# Reading a binding site one replacement at a time

How does a small protein grip a surface that mixes greasy side chains with charged and polar ones? It must cover the hydrocarbon without stranding polar groups that would otherwise bond to water. Our target, a response regulatory domain-containing protein from the Terrabacteria group, poses this problem across a helix and neighbouring loops.

Target sequence: MSNKSILLIEYEANMREVLYISLTEIGGWKVTLADSIQKGIDLFMAIRPNAILLDTSTPETDALIFIEQLKQYSISQCIPILLITARASWFTPKELQQMGFAGAITKPFNPSTLPTQLSQLLGWSNNHVDH

Starting binder, a helical protein of 90 residues: DEEEIREVVSQNYTVIKLMLRRAKDPKDRADAVAFAFAMILSSAFGDDEEDYEEYEEEFEEFIEEMAELVDVDEEELRDEFIEFMKEVRR

Predicted starting complex, target first:
Amino acid sequence: MSNKSILLIEYEANMREVLYISLTEIGGWKVTLADSIQKGIDLFMAIRPNAILLDTSTPETDALIFIEQLKQYSISQCIPILLITARASWFTPKELQQMGFAGAITKPFNPSTLPTQLSQLLGWSNNHVDH
Amino acid sequence: DEEEIREVVSQNYTVIKLMLRRAKDPKDRADAVAFAFAMILSSAFGDDEEDYEEYEEEFEEFIEEMAELVDVDEEELRDEFIEFMKEVRR
């Protein structure tokens, strides 16, 4: 059983469900769902996840504002934030890191391989197990 | 390539089945399958929306198979799928 936990911030219900199933059933991770930025911040303080996954298509989402709000809490400096976005190719990995993000996942994605992609971006080795 | 598309869809049958199990009524089931299918196929087609049109015959075969699998009307599933093809790239 994986000890990793993910806070997923995703407003759109179908996308949230696809992601939840991919990450829990295929990735083996514990996933906490937030359907808004504010809910995500509240849950972050309560659960202290190992990573945050943020979909930039959420209405009025400003990923930089989200990071700025999290900087108020010292623990946030240790928690990687990954973006889910249709525009991942607009940024280099260096640009994402300078903005405060550990990386990005491009939409559309393959739900069966998403956990492997996430493990590689996050450096998590225990979920490369076994197909 | 038709074989590659079928393989990607097959890889994701577990996701589709689990979305169906979690859906609470028939409309939610149709939405779930249409969205998952749109995401899965779009990931196989890459960045070019015209690839979808090139494979229209394969698309209709998949719609027919999925509608039978989830016991919903083909036209309803097709309409939802087309809407979601736009949304998964947003």

All structures are computed, and the effect of each replacement is inferred from those predictions, not measured. Each design modifies the baseline, the best binder so far.

## 1. L18V+M19A+R89M

Binder Leu18 rests on target Ile21 and Glu25, Met19 on target Glu17, Val18 and Ile21, and Arg89 grazes target Ala86 and Pro108. Does this design hold the target more firmly than the baseline?

Result: No, far less firmly, by prediction. No reliable binding arrangement emerges. Shortening two neighbours may uncover the target helix, though the replacements cannot be judged separately.

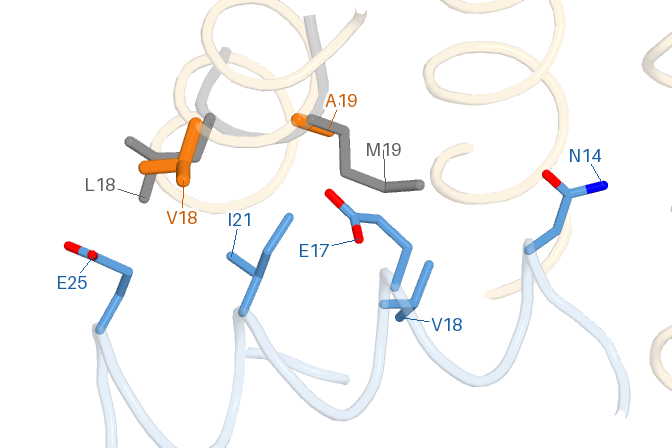
L18V and M19A beside target Glu17, Val18, Ile21 and Glu25, with old side chains gray, new ones orange and target residues blue. Here and below, any dashes link polar atoms that lie close in one sampled model; some don't hold up in repeat predictions, and the text doesn't count them.

## 2. Q11Y+A36G+M39A

Binder Gln11 hydrogen-bonds to target Asn110, Ala36 brushes target Val18, and Met39 covers target Met15, Pro108, Phe109 and Pro111. What happens to affinity?

Result: Predicted affinity falls sharply, and the binder's placement becomes uncertain. Alanine cannot fill methionine's space, a plausible cause, but losing the amide or loosening a helix with glycine could contribute.

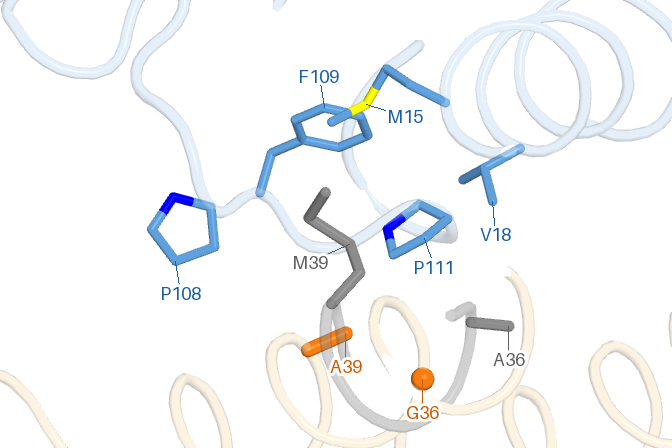
M39A and A36G laid onto the earlier pose, near target Met15, Val18, Pro108, Phe109 and Pro111.

## 3. R89M+R90N

At the binder's tail, Arg89 lightly touches target Ala86 and Pro108, while Arg90's backbone hydrogen-bonds to target Lys107. Would you keep this variant or drop it?

Result: Drop it; modelled binding suffers badly, with no trustworthy pose. One backbone bond hardly explains this, though removing two positive charges from an acidic binder may matter.

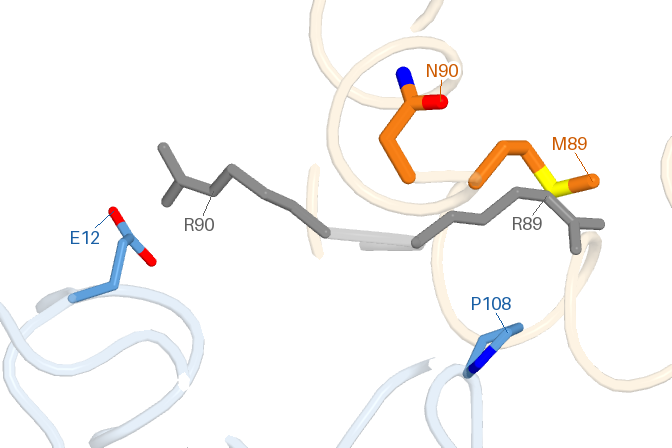
R90N and R89M with target Glu12 and Pro108.

## 4. Q11E+E49G+V88L

Binder Gln11 bonds to target Asn110, Glu49 has no steady partner, and Val88 skims target Lys107 and Pro108. Should we expect a boost?

Result: No, expect a decline. Glu11 still bonds to Asn110, Leu88 grazes target Met15 and Pro108, and Gly49 makes no steady contact. Burying charge at the binder's position 11, or putting glycine in a helix, could be costly.

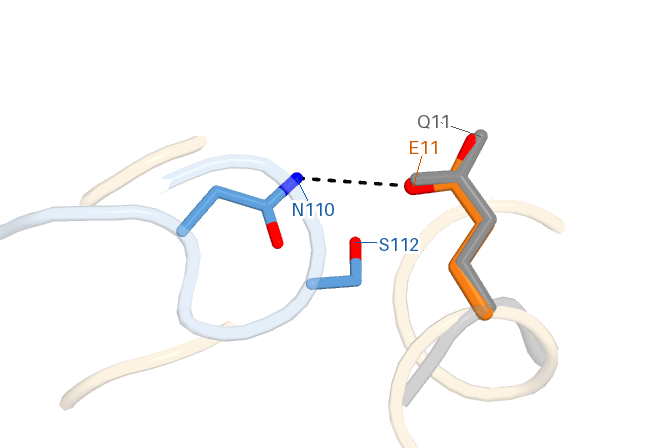
Q11E beside target Asn110 and Ser112.

## 5. E56K

Glu56, in the binder's third helix, has no lasting target contact. True or false: reversing its charge costs some binding?

Result: False; predicted binding is about the same, and the baseline stays. Lysine also finds no partner, which probably explains the indifference.

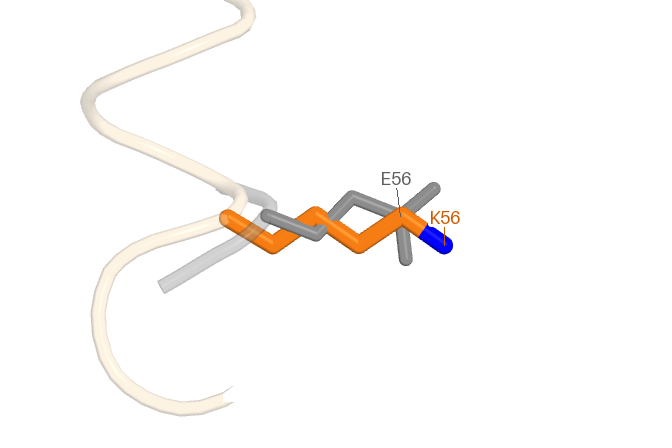
E56K, with no target residue close enough to draw.

## 6. S42A

Binder Ser42, in the second helix, sits against target Pro108. Does alanine give a firmer hold?

Result: No, the computed hold is weaker. Ala42 still meets Pro108, and binder Ser43 now joins it. The hydroxyl seems useful, but the contacts do not show why.

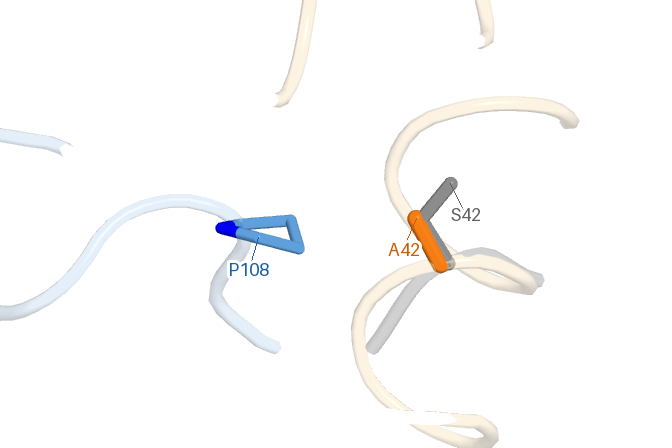
S42A against target Pro108.

## 7. N12K+S43H

Binder Asn12 hydrogen-bonds to target Asn110 and the backbone of Ser112, while Ser43 lies against target Phe109 and Asn110. How does affinity respond?

Result: Predicted affinity drops steeply, leaving no dependable pose. A short amide both donates and accepts hydrogen bonds, whereas lysine is longer and only donates. That mismatch is plausible, though histidine may share the blame.

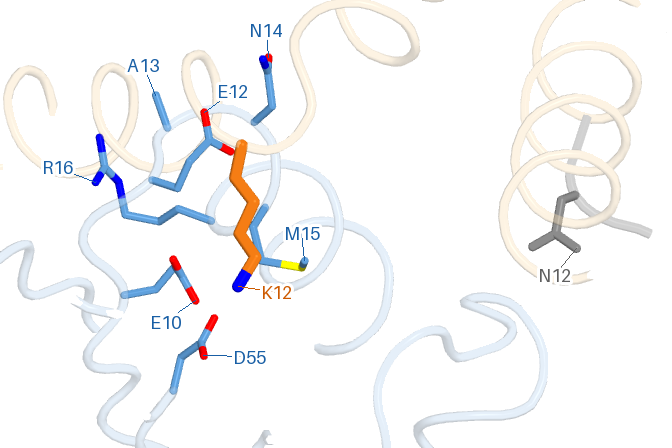
N12K laid onto the earlier pose, with target residues including Glu12, Asn14 and Met15.

## 8. R22L

Binder Arg22 lies along target Glu17, Tyr20 and Ile21, forming a salt bridge with Glu17. Keep the leucine variant or drop it?

Result: Drop it; predicted binding is far worse, and no convincing complex forms. Leucine offers hydrocarbon but lacks arginine's reach and charge, so the lost salt bridge is the likely reason.

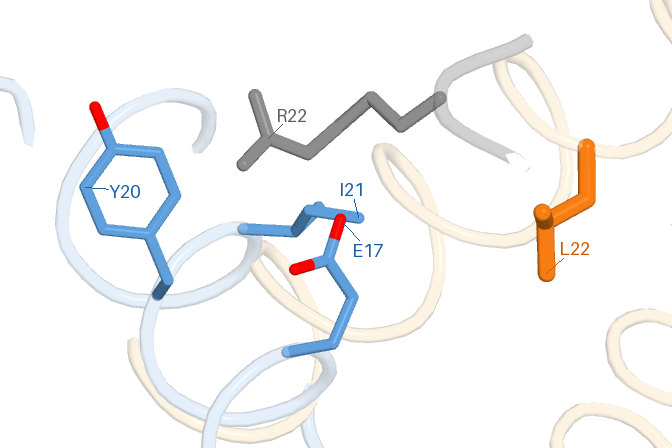
R22L laid onto the earlier pose, beside target Glu17, Tyr20 and Ile21.

## 9. L18N+A36N

Binder Leu18 leans on target Ile21 and Glu25, and Ala36 just reaches target Val18. Should two asparagines boost binding?

Result: No, expect a severe decline, with the binding position unresolved. Both replacements put amides beside greasy target side chains, probably giving up water without finding new partners.

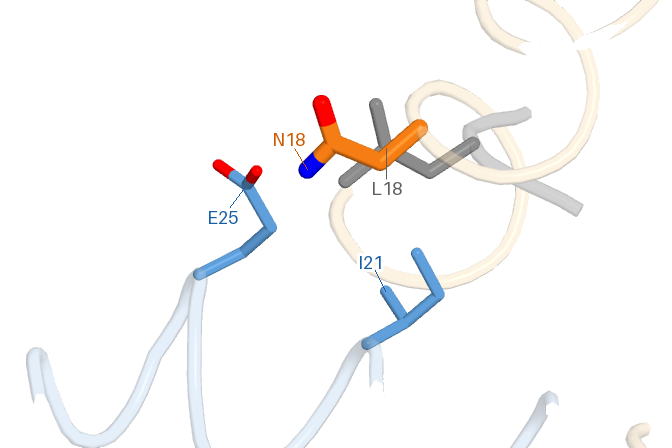
L18N beside target Ile21 and Glu25.

## 10. A32G+M39L+R89M

Binder Ala32 brushes target Asn14, Met39 covers target Met15, Pro108, Phe109 and Pro111, and Arg89 grazes target Ala86 and Pro108. True or false: this combination loses binding?

Result: False; modelled binding is roughly retained, and the baseline stands. Leu39 trades Pro111 for target Val18, Met89 settles on Pro108, and Gly32 still brushes Asn14. R89M is tolerated here, which casts suspicion on its companions in designs 1 and 3.

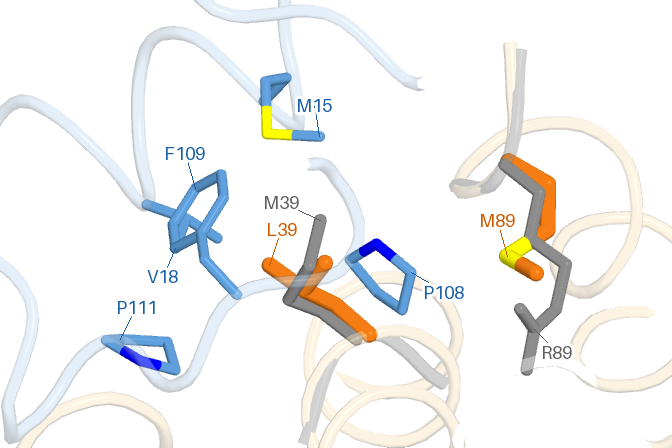
M39L and R89M with target Met15, Val18, Pro108, Phe109 and Pro111.

## 11. L18F

Binder Leu18, in the first helix, contacts target Ile21 and Glu25. Does phenylalanine bind the target more firmly?

Result: No, less firmly in the prediction. The ring reaches the same partners. Since variants carrying valine or asparagine also lose, leucine's particular shape may matter as well as its greasiness.

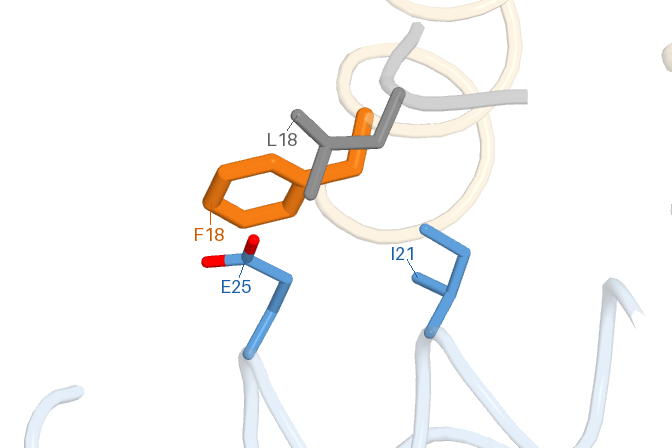
L18F against target Ile21 and Glu25.

## 12. L20M

Binder Leu20, also in the first helix, makes no steady target contact. What does methionine do to affinity?

Result: Predicted affinity increases, and this becomes the baseline. Met20 has no steady contact either, so the interface offers no explanation; the flexible chain may improve the binder's internal packing.

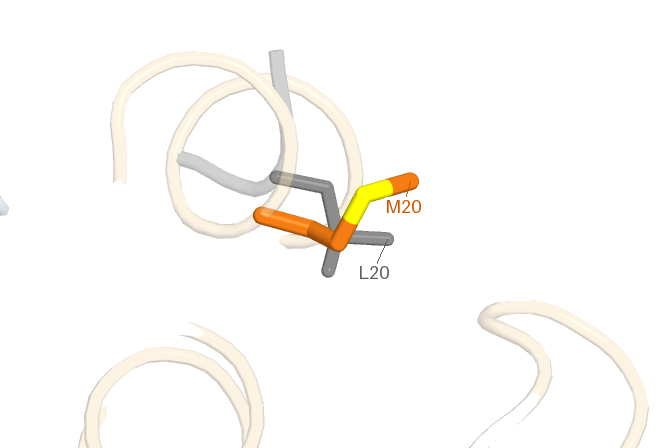
L20M, with no target residue near enough to draw.

## 13. M39L+D47Q

Binder Met39 now rests on target Met15, Pro108 and Phe109, while Asp47, in a loop, has no steady partner. Keep this pair of replacements or drop it?

Result: Keep it; computed binding improves, giving a new baseline. Leu39 adds target Val18, Gln47 grazes target Thr106 and Pro108, and binder Ser43 gains Pro108. Coverage of the greasy patch may be better, but M39L brings no net gain in design 10, so it cannot claim sole credit.

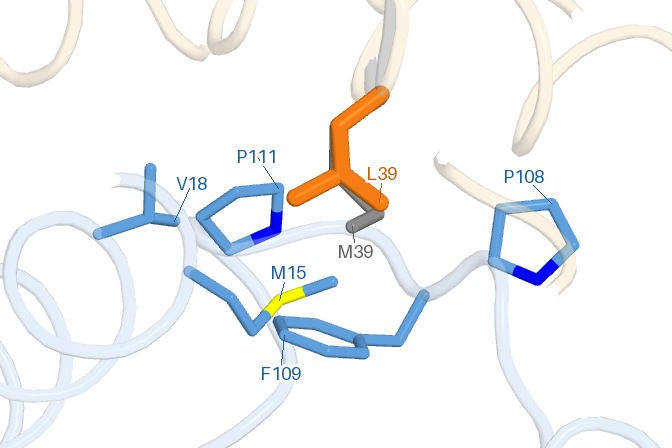
M39L among target Met15, Val18, Pro108, Phe109 and Pro111.

## 14. Q47F+V88I+R90K

Binder Gln47 grazes target Thr106 and Pro108, Val88 skims target Lys107 and Pro108, and Arg90's backbone bonds to Lys107. Should we expect stronger binding?

Result: No, expect weaker binding. Ile88 sits closer against Pro108, but Phe47 finds no steady partner and Lys90 only brushes target Ser57, Ala86 and Lys107. Losses at the edge may outweigh the added packing.

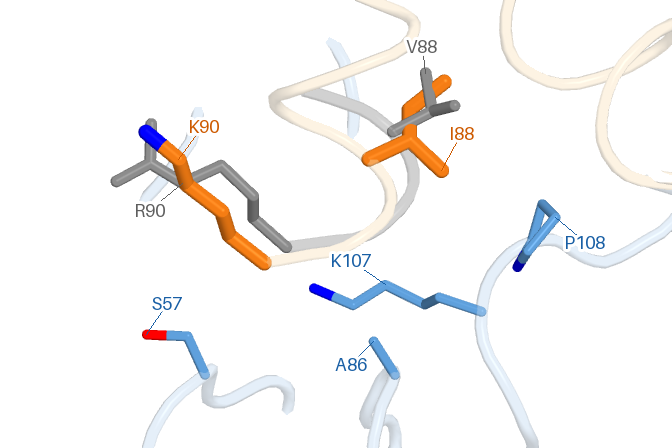
R90K and V88I near target Ser57, Ala86, Lys107 and Pro108.

## 15. S43Y+F84Y

Binder Ser43 meets target Pro108, Phe109 and Asn110, and Phe84 barely reaches target Asn14. True or false: two tyrosines cost binding?

Result: False; predicted binding holds about level, so the baseline stays. Tyr43 keeps serine's partners and Tyr84 hydrogen-bonds to Asn14, while binder Arg90 loses its bond to target Lys107. Gain and loss may cancel.

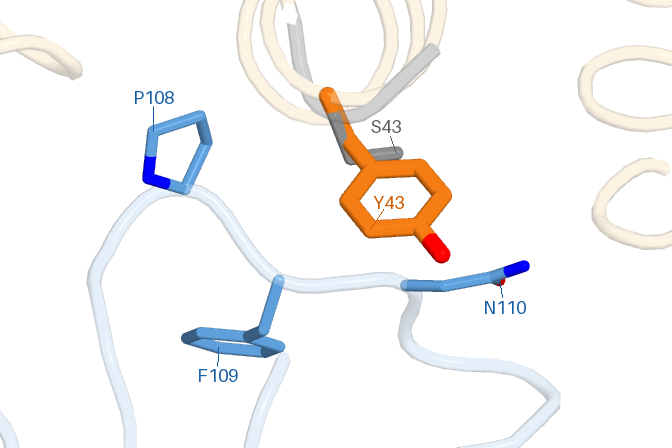
S43Y beside target Pro108, Phe109 and Asn110.

## 16. F37L+S43Y+E56K

Binder Phe37 and Glu56 lack steady target contacts, while Ser43 lies against target Pro108, Phe109 and Asn110. Is this design's grip firmer than the baseline's?

Result: Yes, firmer by prediction, and all three replacements enter the baseline. Tyr43 may cover the same loop more broadly, while Leu37 and Lys56 make no steady contact. Earlier designs with S43Y or E56K are neutral, so F37L or the combination may be responsible.

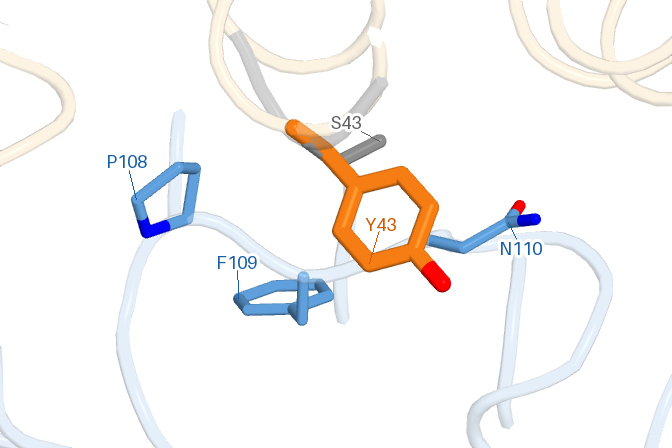
S43Y with target Pro108, Phe109 and Asn110.

## 17. L39Y+V88E

Binder Leu39 nestles against target Met15, Pro108 and Phe109, and Val88 grazes target Met15, Lys107 and Pro108. Which way does affinity move?

Result: Predicted affinity decreases. Tyr39 keeps those partners and bonds to Phe109's backbone, but Glu88 loses contact. Binder Ser42 and Arg89 leave Pro108, and Arg90 releases Lys107. The bulky ring or the new charge may push that edge away.

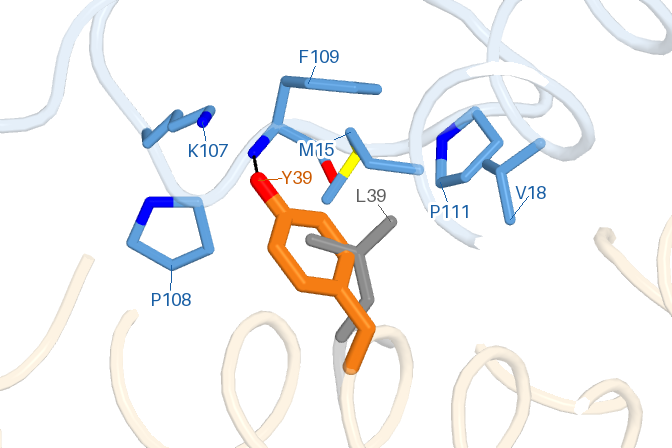
L39Y among target Met15, Val18, Lys107, Pro108, Phe109 and Pro111.

## 18. F35L+R89Y

Binder Phe35 covers target Asn14, Met15 and Val18, and Arg89 rests on target Pro108. Would you keep this variant?

Result: Drop it; modelled binding suffers greatly. Both new residues keep the old partners, yet binder Gln11 loses its bonds to target Asn110 and Ser112, and Asn12 shifts its bond off Ser112's backbone. Either replacement might tilt the binder enough to disturb this network.

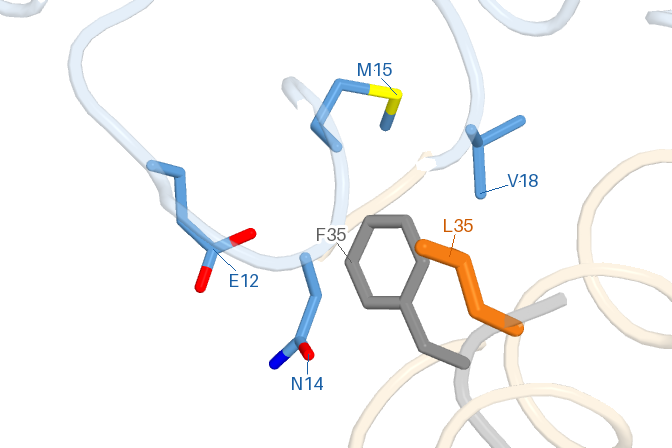
F35L beside target Glu12, Asn14, Met15 and Val18.

## 19. I40W+S42W

Binder Ile40 sits on target Pro111, and Ser42 on target Pro108. Should tryptophans against these prolines boost binding?

Result: No, expect a steep decline, with no credible pose. Aromatic rings often stack well on proline, but there is probably too little room for these two together.

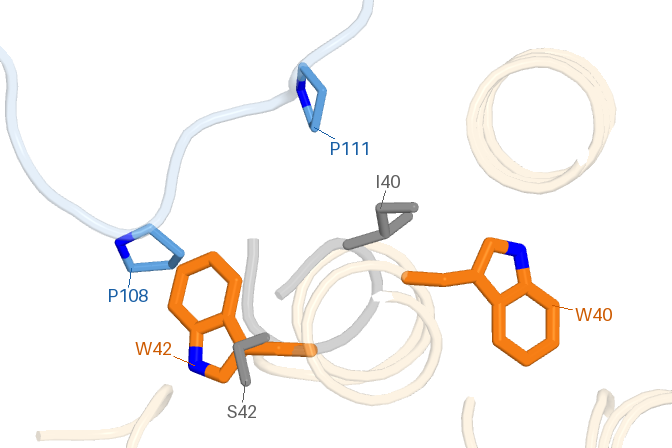
S42W and I40W beside target Pro108 and Pro111.

## What this target wants

Design 16 is the overall best, with a confidently modelled interface and far better predicted binding than the start. It carries L20M+F37L+M39L+S43Y+D47Q+E56K.

Final binder: DEEEIREVVSQNYTVIKLMMRRAKDPKDRADAVAFALALILSYAFGQDEEDYEEYKEEFEEFIEEMAELVDVDEEELRDEFIEFMKEVRR

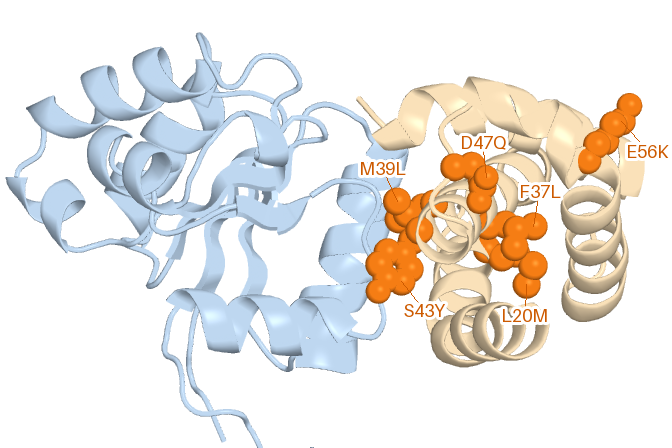
The final complex, with the target pale blue, the binder pale orange and side chains that differ from the start as orange spheres.

The predictions favor a fitted hydrophobic centre. Binder Val15, Leu18, Met19 and Phe35 cover the target helix around Met15, Val18 and Ile21. Binder Leu39 and Ile40 extend that cover onto the target's Pro108 to Pro111 loop, beside a small Ser42 and a position 43 that accepts serine or tyrosine.

Around this centre, they favor matched polar groups: binder Arg22 paired with target Glu17, and the amides of Gln11 and Asn12 bonded to target Asn110 and Ser112. At the tail, both variants replacing binder Arg90 lose. Single replacements support Leu18, Arg22 and Ser42 directly; the other interface preferences rest on contacts and combined changes.

The predictions argue against stripping the salt bridge, shrinking central hydrophobic residues to alanine, facing greasy patches with amides, or forcing large rings into binder positions 18, 39, 40 and 42. They also reward attention beyond the interface, where Met20 improves computed binding without any steady target contact.